The site on this Bacillota molybdopterin-binding protein posed a mixed chemical problem. A binder had to cover a partly greasy helix, satisfy the exposed backbone of an adjoining loop, and accommodate the polar and charged side chains around both.

Target sequence: MGVWEKGGRDVINKAVIIPTGDELREGIVLDTDSPMIMQVLLSMNGRCNIIRNEPIADRENLITDCIEGYVFKSVDLIILIGGSGGGHRHSTTLGKDFTHSSLELLLEEKYSSELYGKNGHMWSKLLCGIIGNTMVINVPGPFQEARAAIEAFKKAYEQDEKDLKNINLKMMESVKAQYGV

Starting binder: MGIRVDTPEEREIARKYRPEFQELYDLNDEIMENDDEFSEAKRAELAKELKEALDELEEAMKKLEEKLR

This is the structural model for those sequences.
Amino acid sequence: MGVWEKGGRDVINKAVIIPTGDELREGIVLDTDSPMIMQVLLSMNGRCNIIRNEPIADRENLITDCIEGYVFKSVDLIILIGGSGGGHRHSTTLGKDFTHSSLELLLEEKYSSELYGKNGHMWSKLLCGIIGNTMVINVPGPFQEARAAIEAFKKAYEQDEKDLKNINLKMMESVKAQYGV
Amino acid sequence: MGIRVDTPEEREIARKYRPEFQELYDLNDEIMENDDEFSEAKRAELAKELKEALDELEEAMKKLEEKLR
């Protein structure tokens, strides 16, 4: 039984952090998001078991295999960090990095929101959904945006928000605030 | 993703902090792998150690950002 069923659980007992991106594997980006997300998860539940998966290359099959493995183990929450969905993409159709496409293939119940910059480029795409008993979200790669997203998730969760759309919108509104919009 | 390091100099600076990240993850893994064996007192002790490691890493990241501006 997952954290999102009505009779049930108010506490995230087992969470997985999955950093994604070729740049993380190559050492071009230092993952400061994972320790921050661990702090937030522990502030929600001091007994939370947190698995930090080693960074996964930005390839659809690797990301989907990883998510499915943790769903099979019935973890309560999976948090994907990043992808290159913001800033450098000039497409409004499908997410062009594999993190977004992997989520869209796997999520059984889902909601997504998109943030676009002044020049029409997509800055961020956030998804929130459920697979089996596991909730899955992503956060943007930049530290300030990731922190804004996960803290909004914490706030919504602690207020017993159950609607995926509302959770997703609250996370995106917090991310938008980082851009001054 | 976190802090971007584009130049070889920036990458070398960032490499100094990778052992601290690994030490944090190793401590967290040890806690998870033995969670069902811990008394409440031991769990509280390890939670404190993990929090201290996270606080130390946060301070290290601030120093790194200052160097990278």

The binder began as an N-terminal tail followed by two helices, and each mutant was compared with the current lead, initially this design. All structures were computed, and the effects of changes were inferred from a model's assessment of the interface rather than measured.

## Mutant 1: R43W/L54Y

On the binder's second helix, R43 lay against the like-charged target R47, and L54 packed on target P35, M38 and Q39. Predicted affinity was far lower with both replaced. No reliable pose emerged. Tyrosine may have been too bulky for the leucine's place, though the tryptophan could equally have been responsible.

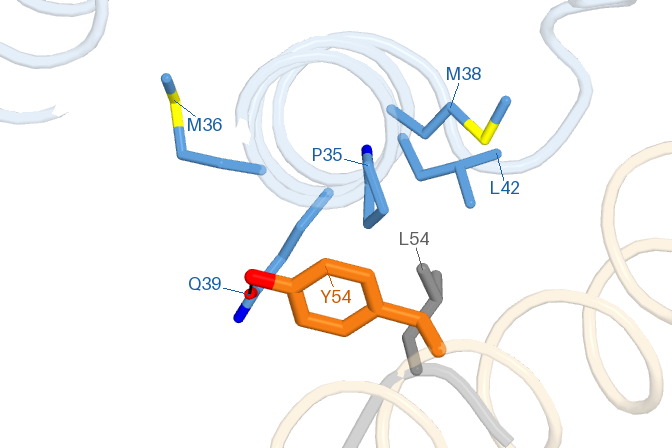
L54Y near target P35, M38 and Q39, with the old side chain gray, the new one orange and target residues blue. These views use one predicted model apiece and draw its polar contacts as dashes; the text follows the consensus of the predictions, so the two can differ.

## Mutant 2: F21Y

F21, on the binder's first helix, rested on target L30, D31, T32 and P35. Adding a hydroxyl was expected to reduce affinity, and left the placement uncertain. The ring probably sat too snugly to accept a polar atom needing its own partner.

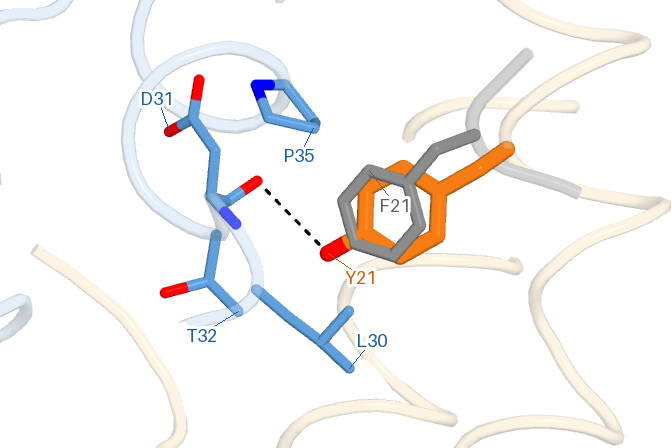
F21Y among target L30, D31, T32 and P35.

## Mutant 3: R18K/Y25M/M32I

Along the first helix, binder R18 hydrogen-bonded to the backbone of target G27 and touched L30. Binder Y25 lay on target R52, and binder M32 on target I50 and I51. The mutant was inferior by the score and had no dependable pose. Lysine's shorter reach, the lost ring or isoleucine's branching might each have mattered.

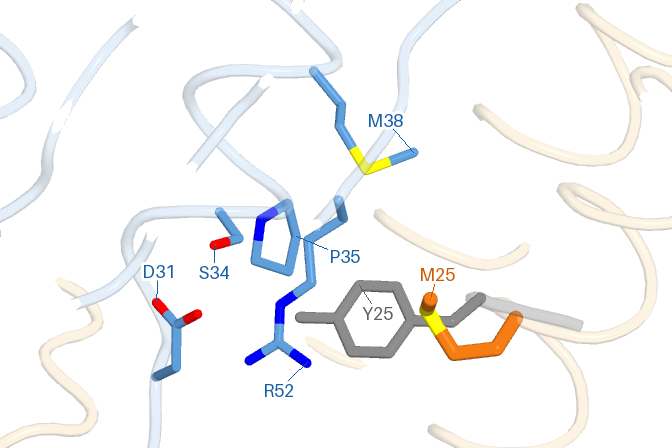
Y25M near target M38 and R52, overlaid on the earlier pose.

## Mutant 4: M1H/G2W/R43D

In the binder's tail, M1 packed on target L24, V29 and G141, and both M1 and G2 made backbone hydrogen bonds to G141. Binder R43 bordered target R47. These changes were expected to reduce affinity greatly, and the model could not place the binder with confidence. Aspartate should suit a neighboring arginine, so I suspected the remodeled tail.

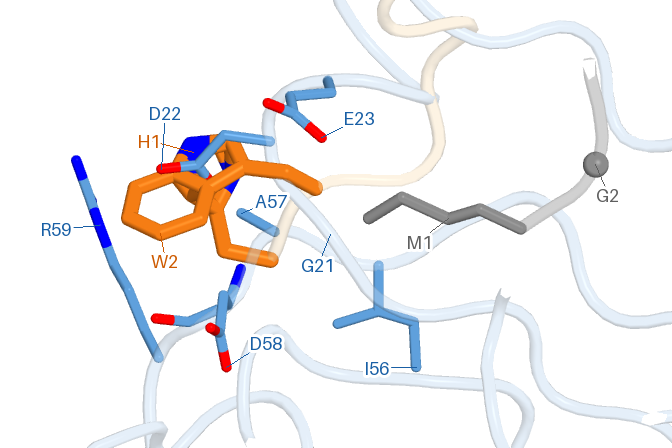
M1H/G2W near target G21, D22 and E23, overlaid on the earlier pose.

## Mutant 5: E40F/L57M

On the second helix, binder E40 formed a salt bridge with target R47, while binder L57 touched target P35. Predicted affinity fell. Without a trustworthy pose, the effect of an exposed aromatic could not be separated from that of a more flexible contact with the proline.

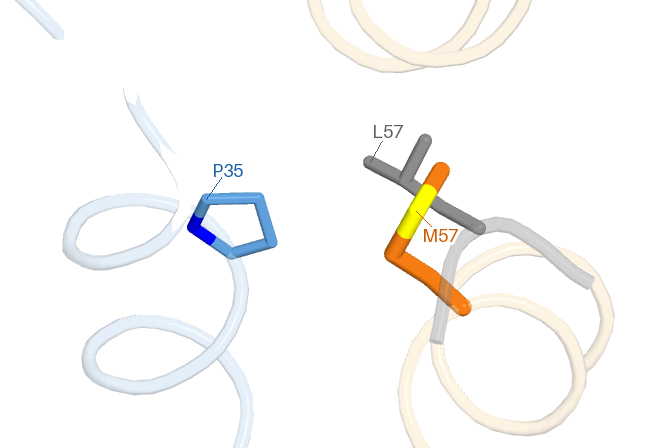
L57M beside target P35.

## Mutant 6: E40Y

Here only binder E40, the partner of target R47, changed. The result was inferior by the score. Tyrosine packed against the arginine, but a ring was apparently a poor exchange for the charge pair.

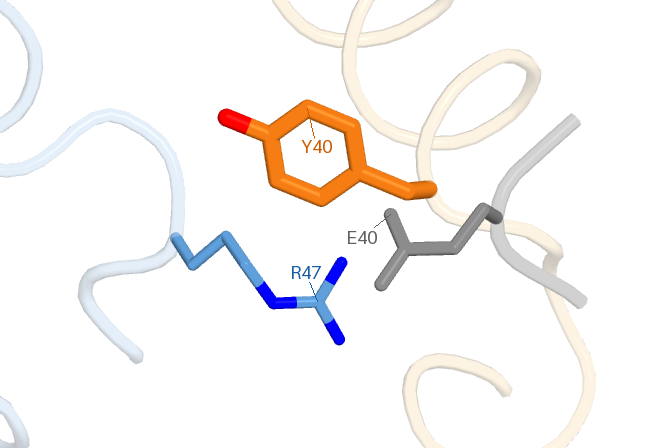
E40Y beside target R47.

## Mutant 7: L50Y/L54T/E58L

Binder L50 touched target L42, binder L54 covered target P35, M38 and Q39, and binder E58 grazed Q39. Predicted affinity was lower. Y50 reached target M38 and L58 found target M36 and F143, but T54 lost M38, as did binder N28. The added peripheral packing perhaps failed to repay a smaller, more polar central residue.

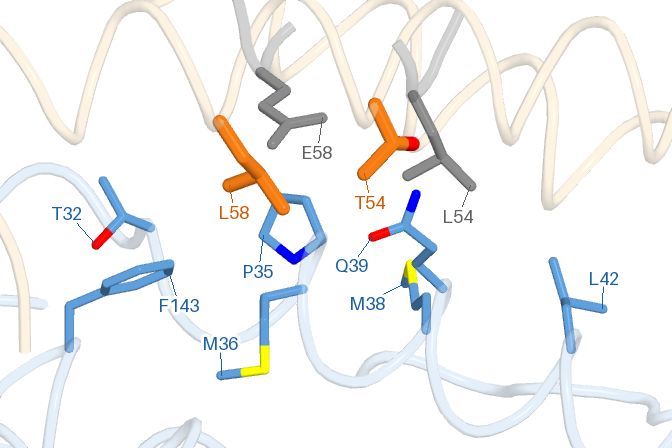
L54T/E58L facing target P35, M36, M38, Q39 and F143.

## Mutant 8: E58N

Binder E58, only brushing target Q39, became a shorter, neutral amide. This was expected to enhance affinity greatly, and the mutant became the current lead. N58 hydrogen-bonded to the backbone of target P35 and M36 and to Q39, while packing on P35 and Q39. Asparagine can donate hydrogen bonds where glutamate cannot, which likely explained the gain, even as binder G2 lost its bond to target G141.

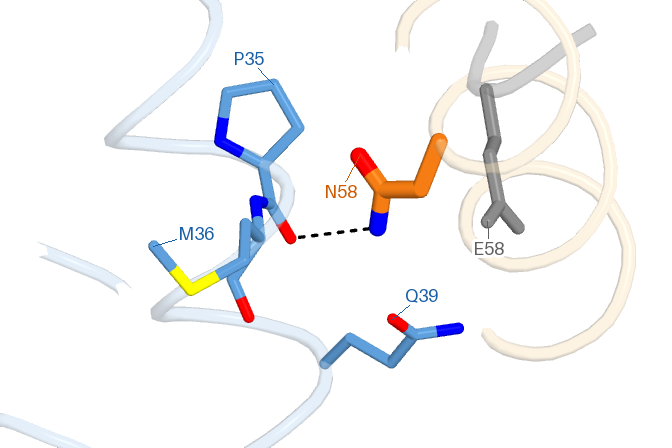
E58N with target P35, M36 and Q39.

## Mutant 9: D35E/L57T

Binder D35 barely reached target N49, and binder L57 sat on target P35. Predicted affinity dropped below that of the current lead. E35 remained marginal, while T57 nearly lost the proline. Reduced nonpolar cover seemed the likelier cause, despite new contacts from binder Y25 to target D31 and S34.

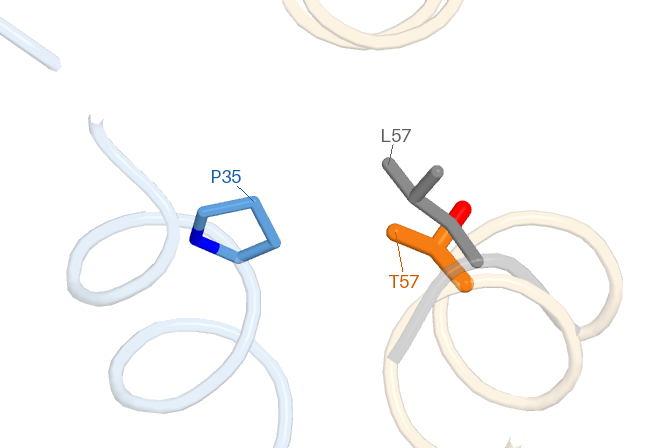
L57T next to target P35.

## Mutant 10: M1F/Y25A/E65D

In the current lead, binder M1 packed on target L24 and G141, binder Y25 on target M38 and R52, and binder E65 on target F143. The mutant was far inferior by the score, with no credible pose. Removing the tyrosine ring plausibly left a gap, although all three changes altered contacting residues.

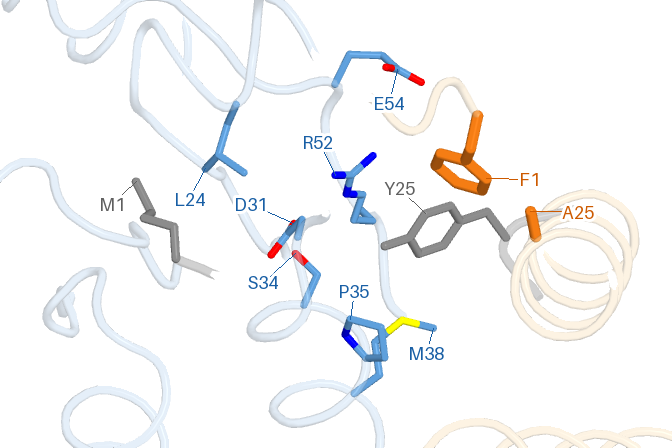
M1F/Y25A near target L24, M38 and R52, overlaid on the earlier pose.

## Mutant 11: I3L/M32F

Binder I3 paired its backbone with target L30 and touched T32, while binder M32 lay across target N49, I50 and I51. Predicted affinity was much lower. L3 kept the same contacts, but F32 lost target I50, and binder N58 lost its hold on target P35. A rigid ring against this strand may have shifted the binder enough to disturb the distant asparagine.

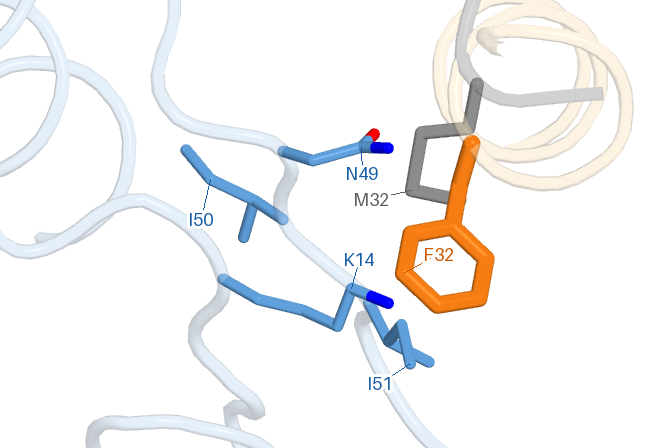
M32F against target N49, I50 and I51.

## Mutant 12: A41E/D55K

On the second helix, binder A41 had no persistent target contact, and binder D55 hydrogen-bonded to target Q39. The pair proved superior by the score and was carried forward. E41 still made no steady contact, K55 only skimmed Q39, and binder E65 gained packing on target T32. These contacts did not readily explain the improvement.

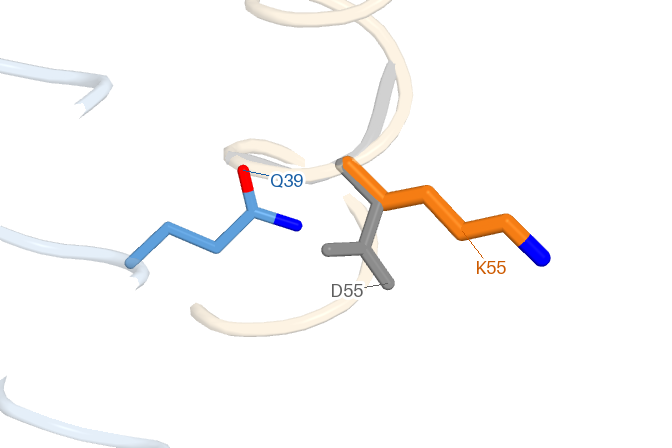
D55K near target Q39.

## Mutant 13: E40Q/A47G/K62D

Binder E40 paired with target R47, binder A47 had no steady partner, and binder K62 sat near the like-charged target R147. Predicted affinity rose, making this the current lead. D62 formed a salt bridge with target R147, binder K51 gained target L42, and neither Q40 nor G47 made lasting contact. Turning repulsion into attraction was the probable benefit, though it was not tested alone. The bridge from position 40 was dispensable here, so the earlier aromatics may have suffered partly from their bulk.

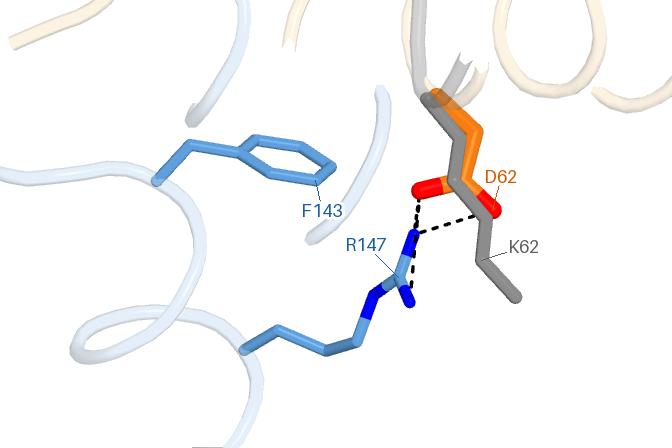
K62D near target F143 and R147.

## Mutant 14: I13R/E65D/R69W

Binder I13 grazed target L30, binder E65 hydrogen-bonded to target T32 and packed on T32 and F143, and the binder's terminal R69 touched target Q144. The changes were expected to reduce affinity sharply. The pose shifted: R13 packed on target L30, D65 and W69 lost steady contact, and the tail lost backbone bonds to target L30 and G141. Aspartate may have been too short at 65, consistent with mutant 10, but neither mutant isolated it.

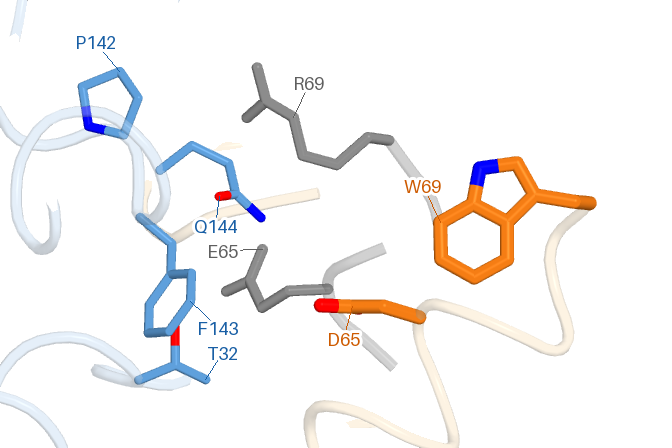
E65D/R69W near target T32, F143 and Q144.

## Mutant 15: R43Y/N58Y/R69Y

Binder R43 abutted target R47, binder N58 bonded to target P35, M36 and Q39, and binder R69 rested on target Q144. With three tyrosines, predicted affinity was far lower. In a displaced pose, Y43 packed on target L42, G46 and R47, Y58 moved to target T32 and F143, and Y69 had no steady partner. Losing the asparagine's close-fitting hydrogen bonds was probably a major cost.

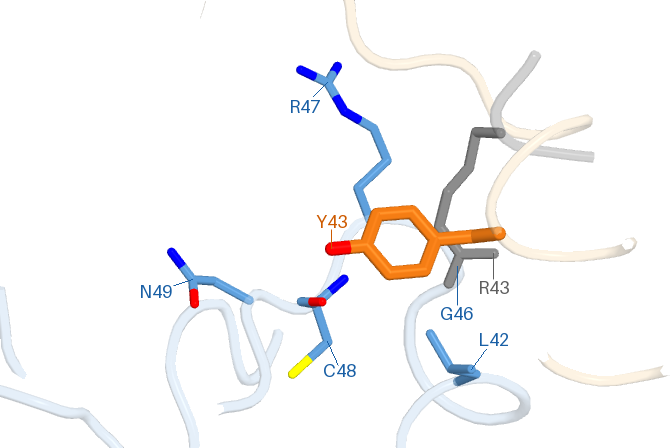
R43Y near target L42, G46 and R47, with the old binder overlaid on the new pose.

## What the target wanted

Mutant 13 was the best design, carrying E40Q/A41E/A47G/D55K/E58N/K62D. Its modeled interface was confident, and its predicted affinity was far above that of the start.

Final binder: MGIRVDTPEEREIARKYRPEFQELYDLNDEIMENDDEFSQEKRAELGKELKEALKELNEAMDKLEEKLR

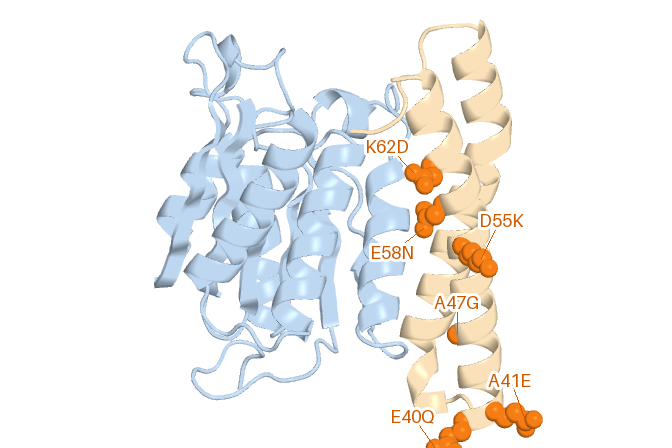
The final complex, with the target pale blue, the binder pale orange and changed side chains as orange spheres.

The predictions favored nonpolar cover of the target's P35, M38 and L42 by binder F21, L24, Y25, L50, L54 and L57, with flexible M32 against the target strand at I50. The binder's tail paired backbones with target I28, L30 and G141, while binder R4 and R18 engaged target E23 and G27.

The clearest preference was for a small, neutral hydrogen-bond donor at binder 58, where asparagine met target P35, M36 and Q39. Less directly, the predictions favored an acid at 62 opposite target R147 and a glutamate at 65 long enough to reach target T32 and F143.

They disfavored tyrosine at binder 21 and 40. Judging from combined changes, they also argued against bulkier residues at the start of the tail or at 32 and 58, and against trimming the side chains at 25, 54 and 57.